# Designing a minibinder against a Herbaspirillum DUF6388 protein

The surface covered by the binder was mostly helical, with exposed leucines, methionines and aromatic rings lying among charged side chains. It belonged to a DUF6388 family protein from Herbaspirillum, and the binder was a helical miniprotein of 94 residues. All structures and binding effects here were computed, not measured.

Target sequence: MARFTQQQRNKARERFLAEHPEIKRHIDSITDEYAKNCNSSLEDCRSLETMLAIDDYAEKNGLDDHELFLHYIADSAEEFQRLLAEWRAMIADIDPLKFPAS

Starting binder: SEEVEEFSKKLKELARKIIGMPKEEAIKELIEFAKEYPIFKDFLIAELEGLDEEVMRKYGAEEAHRITRLLEAILEANGLSEEDIEEILKLANQ

Computed backbone of the complex, before any changes:
């Protein structure tokens, strides 16, 4: 599976925040507090906090977190369906019983 | 998958712990984490290679992608380069 670029991941995270204004307000509020202590840019710390929020949101709502992420990666419904089909085909090829550790 | 699920929880805890640390201290934490969790070494190698196939096959596609997204965000938030990842792996193997 091809990896998404940092630019693609940042775009997806900002799209998530745009659709969830109460989460966005919380993230904006706490990242102001990080400005004094962050090792990197405020934007990078915001990205980590947003990723954690996406994970929490998917868990609380019983959503598949990768499918949720692909929803925000995609620029159109057609792209989302293509990405989703590729993802599901990949899962179908990977049998959980084939794990080396299991 | 119980092992991978526990690792994922610990990685999330680590992310929150190191977000405000100086870079050198964050690297020390990551080295110790890699010594404690061999799974972490596999994901660091996957980051260097830019390929997920090995970790997906070993740990499951869903778990591997969740961990990869979180790891990439951790690396970004702490300003860690590929050279830093190589150093972490080297020191974790001592």
């Amino acid at each position: 599976m091809a990896r998404f670029t940092q630019q693609q991941r940042n775009k997806a995270r900002e799209r998530f925040l745009a659709e969830h204004p109460e989460i966005k307000r919380h993230i904006d509020s706490i990242t102001d507090e990080y400005a004094k202590n962050c090792n990197s840019s405020l934007e990078d710390c915001r990205s980590l906090e947003t990723m954690l929020a996406i994970d929490d949101y998917a868990e609380k709502n019983g959503l598949d977190d990768h499918e949720l992420f692909l929803h925000y990666i995609a620029d159109s419904a057609e792209e989302f369906q293509r990405l989703l089909a590729e993802w599901r085909a990949m899962i179908a090829d990977i049998d959980p019983l084939k794990f080396p550790a299991s | 998958s119980e092992e991978v699920e526990e690792f994922s929880k610990k990685l999330k805890e680590l992310a929150r712990k190191i977000i405000g640390m100086p870079k050198e201290e964050a690297i020390k934490e990551l080295i110790e984490f890699a010594k404690e969790y061999p799974i972490f070494k596999d994901f660091l190698i996957a980051e260097l290679e830019g390929l997920d196939e090995e970790v997906m096959r070993k740990y499951g596609a869903e778990e591997a992608h969740r961990i990869t997204r979180l790891l990439e965000a951790i690396l970004e938030a702490n300003g860690l380069s590929e050279e830093d990842i190589e150093e972490i792996l080297k020191l974790a193997n001592q």

Each trial made one swap in the binder and was compared with the baseline, the best design up to that point.

## 1. A73G

The binder's A73, in helix 5, rested against the target's L48 and M51. The swap to glycine was predicted to be binding-neutral and was not kept. G73 only grazed L48, suggesting that the alanine's methyl group contributed little.

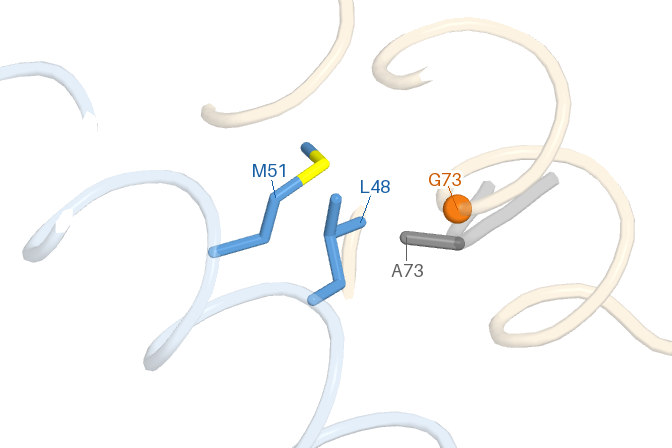
A73G beside the target's L48 and M51, with the old side chain in gray, the new one in orange and target residues in blue. Throughout, dashed lines are the polar contacts of just the one model drawn; the text counts only contacts that most of the models share.

## 2. N78F

The binder's N78, in helix 5, brushed the target's N39 and S40. The N78F variant was predicted to bind better and became the baseline. F78 merely skimmed the target's E43, while the binder's R16 traded a salt bridge with the target's E49 for one with D56. These contacts did not clearly explain the gain.

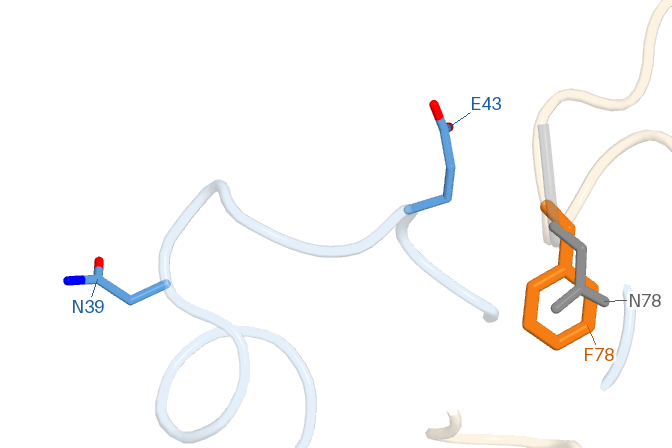
N78F with the target's N39 and E43.

## 3. E2F

The binder's E2, in helix 1, had no lasting contact with the target. Modelled binding of E2F was equivalent to the baseline's, so glutamate stayed. The phenylalanine found no partner either, as might be expected away from the interface.

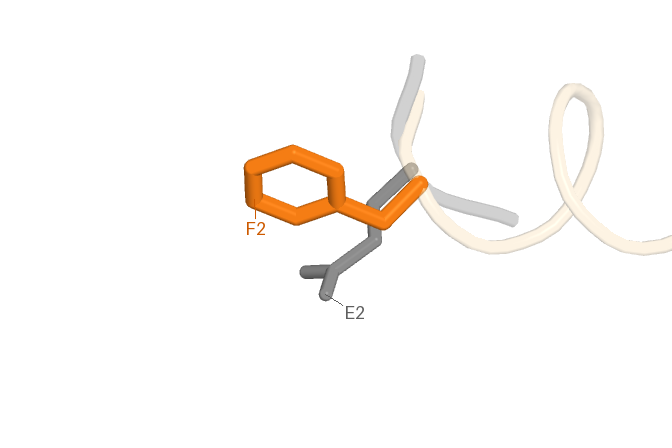
E2F, with no target residue close enough to draw.

## 4. F78Y

The binder's F78 lay just within reach of the target's E43. Against the baseline, F78Y left predicted binding essentially unchanged, and phenylalanine remained. Y78 made no steady target contact, so its added hydroxyl apparently had nothing to offer.

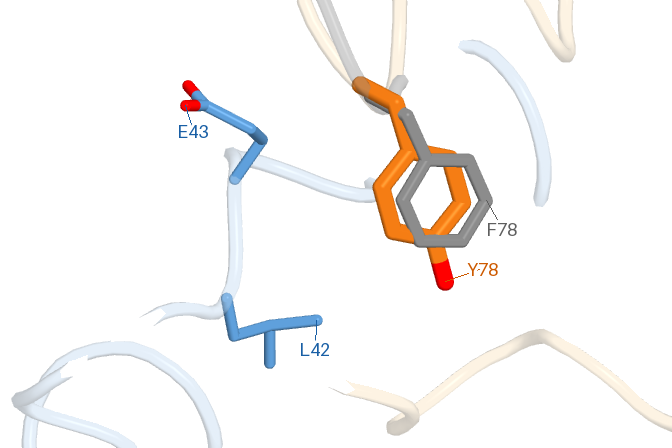
F78Y with the target's L42 and E43.

## 5. E72F

The binder's E72, in helix 5, formed salt bridges with the target's R3 and R9. E72F retained the baseline's predicted affinity and was not adopted. The bridges disappeared, but the ring lay against R9. Aromatic rings can pair well with arginine, which may have offset the loss.

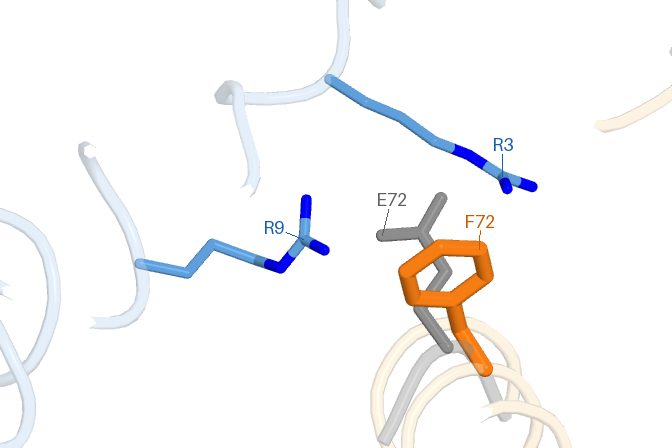
E72F with the target's R3 and R9.

## 6. H65A

The binder's H65, in helix 5, sat against the target's H66 and W87. H65A was a predicted gain for binding and joined N78F in the baseline. Alanine kept both contacts with a much smaller side chain. It may have relieved crowding or avoided burying a polar ring, and it also favors helix formation.

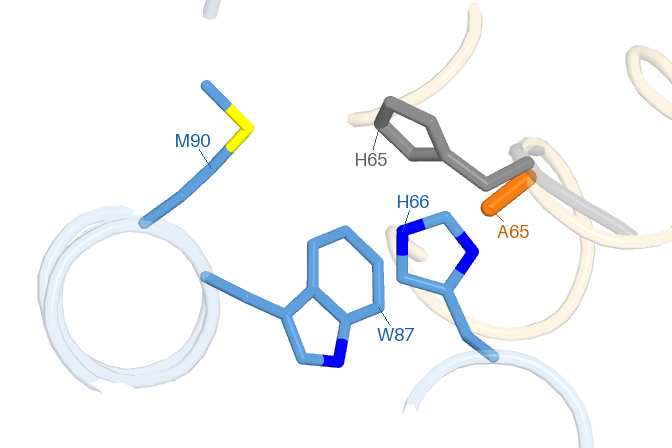
H65A with the target's H66, W87 and M90.

## 7. I19V

The binder's I19, in helix 1, touched the target's Y34, L48 and E49. The I19V variant was predicted to bind about as well and was set aside. Valine reached the same residues, so isoleucine's extra carbon seemed dispensable.

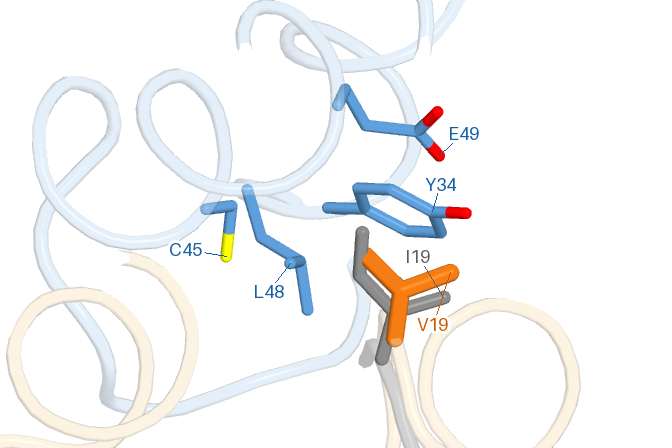
I19V with the target's Y34, C45, L48 and E49.

## 8. R69E

The binder's R69, in helix 5, lay along the target's M51 and F69, hydrogen-bonded to its H66 and formed a salt bridge with its D65. Modelled binding of R69E was weaker than the baseline's, and the swap was dropped. Glutamate still reached H66 and F69 but lost M51 and the bridge. A negative charge probably suited the neighborhood of D65 poorly.

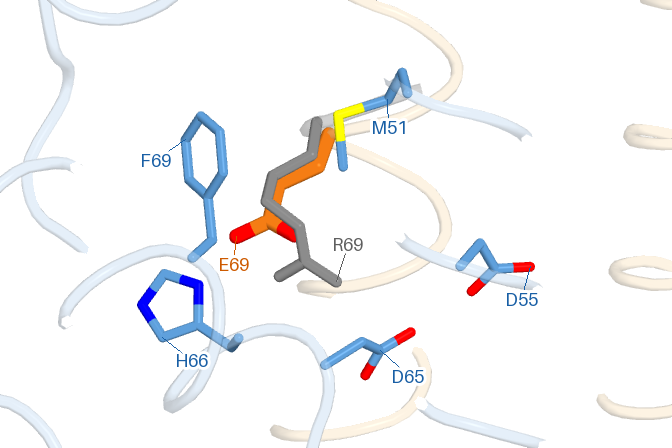
R69E with the target's M51, D55, D65, H66 and F69.

## 9. A46G

The binder's A46, in helix 3, hydrogen-bonded through its backbone to the target's R3. A46G was predicted to leave the binder no better or worse, so alanine stayed. The bond survived with glycine, consistent with an interaction that needed no side chain.

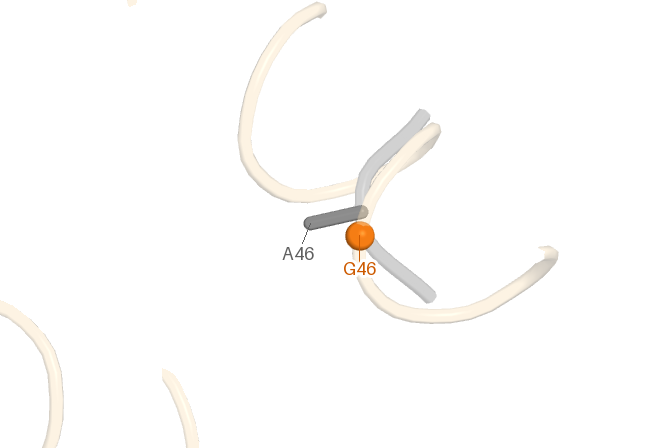
A46G, with no target residue close enough to draw.

## 10. A61M

The binder's A61, in helix 5, nestled against the target's W87. Predicted affinity diminished with A61M, which was not kept. Methionine touched the target's W87, M90, I91 and I94, an apparently good hydrophobic match. Its bulk may nevertheless have kept the two proteins from seating closely.

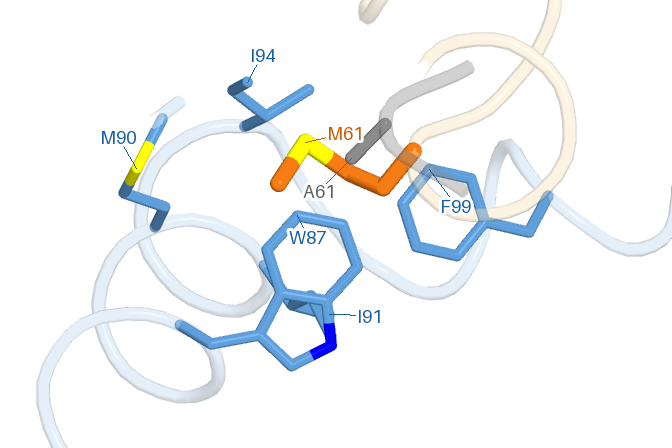
A61M with the target's W87, M90, I91, I94 and F99.

## 11. I19L

The binder's I19 still met the target's Y34, L48 and E49. I19L was binding-neutral in the prediction, and isoleucine remained. Leucine kept L48 and E49 but lost Y34. Together with the valine result, this suggested that the site accepted several aliphatic shapes.

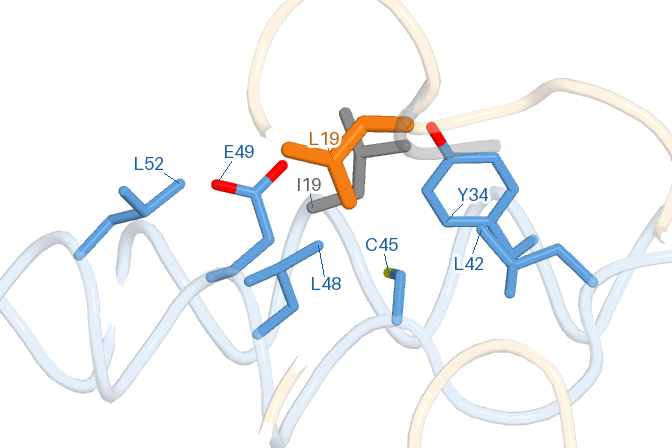
I19L with the target's Y34, L48, E49 and L52.

## 12. R69K

The binder's R69 paired with the target's D65 and contacted its M51, H66 and F69. The R69K variant was predicted to bind about as well as the baseline and was not carried forward. Lysine lost the hydrogen bond to H66, but kept the salt bridge, M51 and F69, and reached the target's F4. A long chain with a positive tip appeared sufficient.

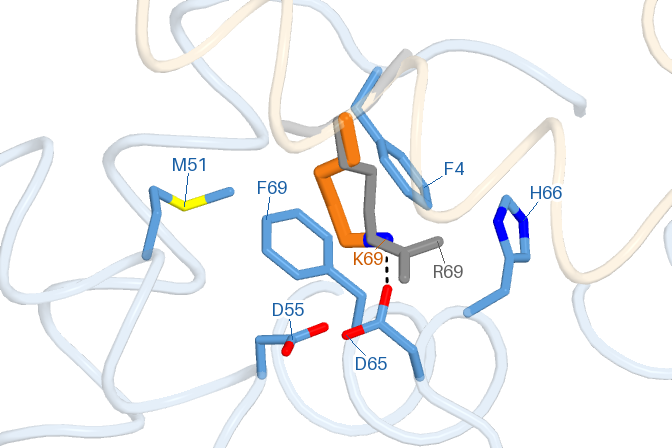
R69K with the target's F4, M51, D65, H66 and F69.

## 13. A61W

The binder's A61 offered only a methyl group to the target's W87. Computed binding of A61W was weaker than the baseline's, so alanine stayed. Tryptophan spread across the target's W87, I91, K98 and F99. As with methionine, wider contact brought no benefit, which suggested limited room at this position.

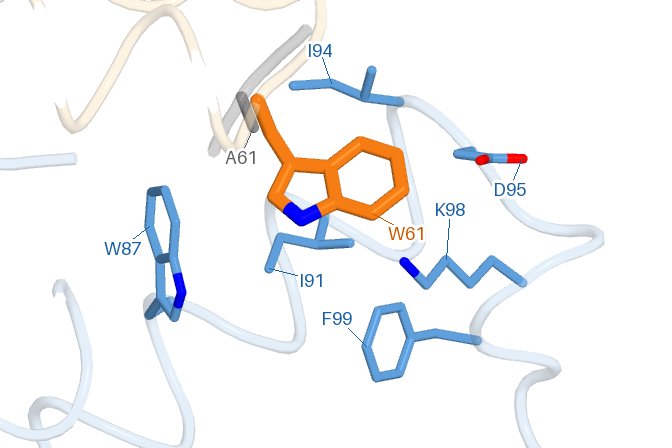
A61W with the target's W87, I91, K98 and F99.

## 14. D52E

The binder's D52, in helix 4, formed a salt bridge with the target's R3. Against the baseline, D52E left expected binding much the same and was not adopted. The longer glutamate lost the bridge and only brushed the target's M1 and A2. This bridge probably added little, perhaps because the binder's E72 also paired with R3.

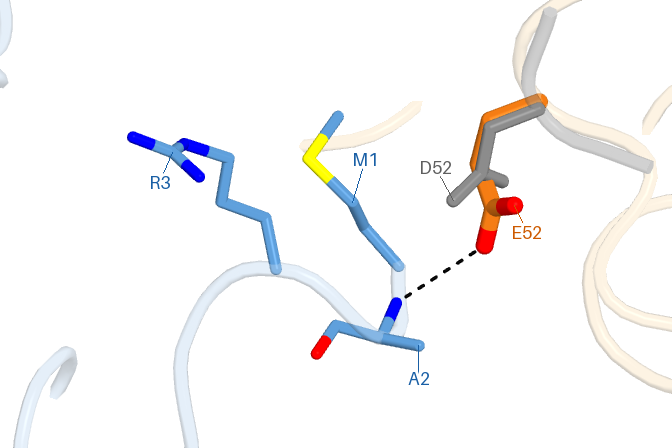
D52E with the target's M1, A2 and R3.

## 15. R69S

The binder's R69 spanned the target's M51, D65, H66 and F69. Predicted affinity fell with R69S, and arginine was retained. Serine touched only M51. Since an uncharged residue also did worse, repulsion was unlikely to be the whole story for glutamate: the position seemed to reward both reach and positive charge.

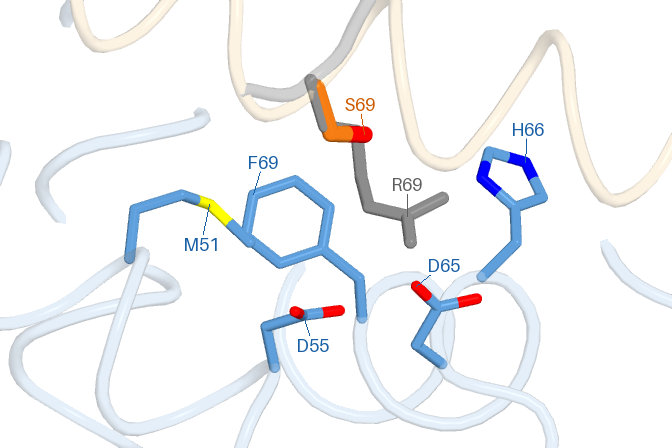
R69S with the target's M51, D65, H66 and F69.

## 16. A77K

The binder's A77, in helix 5, leaned on the target's L48. A77K was a predicted gain for binding and entered the baseline. Lysine kept that contact and added a salt bridge to the target's E49, a hydrogen bond to the backbone of its C45 and a backbone hydrogen bond with its S47. The hydrocarbon stem probably suited the leucine while the charged tip reached polar partners.

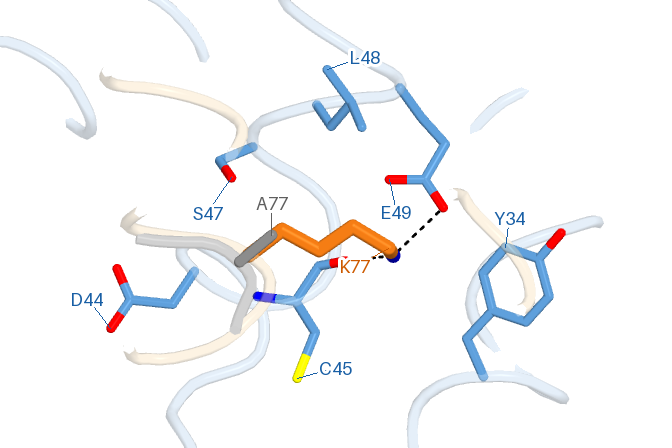
A77K with the target's C45, S47, L48 and E49.

## What this target wants from a binder

The best design combined N78F, H65A and A77K. It was predicted to bind far better than the starting binder, with a confidently modelled interface.

Final binder: SEEVEEFSKKLKELARKIIGMPKEEAIKELIEFAKEYPIFKDFLIAELEGLDEEVMRKYGAEEAARITRLLEAILEKFGLSEEDIEEILKLANQ

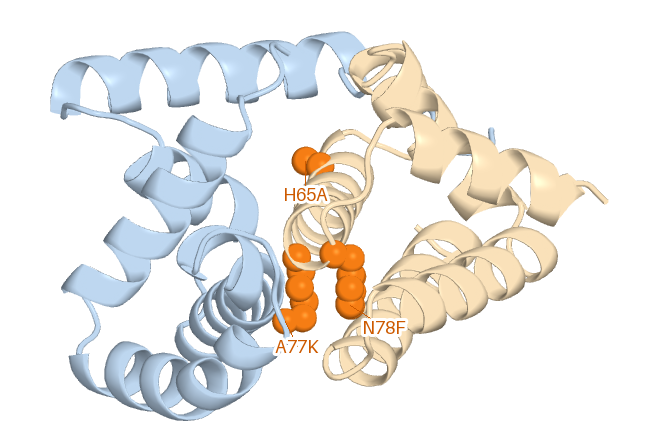
The final complex, with the target in pale blue, the binder in pale orange and side chains that differ from the start as orange spheres.

The binder's helix 5 carried much of the interface. The predictions favored arginine or lysine at binder position 69, opposite the target's D65, and lysine at 77, beside its L48 and E49. Facing the target's W87, they favored alanine at 61 and 65. An aromatic residue did better than asparagine at 78, for unclear reasons.

In helix 1, the binder's A15 and I19 covered the target's L48, with valine or leucine also tolerated at 19. The binder's K12 and R16 paired with the target's D56, although neither was varied. Binder acids faced the target's R3 and R9, but the bridges from D52 and E72 could each be given up without a predicted cost.

The predictions argued against a short or acidic side chain at binder position 69 and against bulk at 61, even where a larger residue touched more of the target.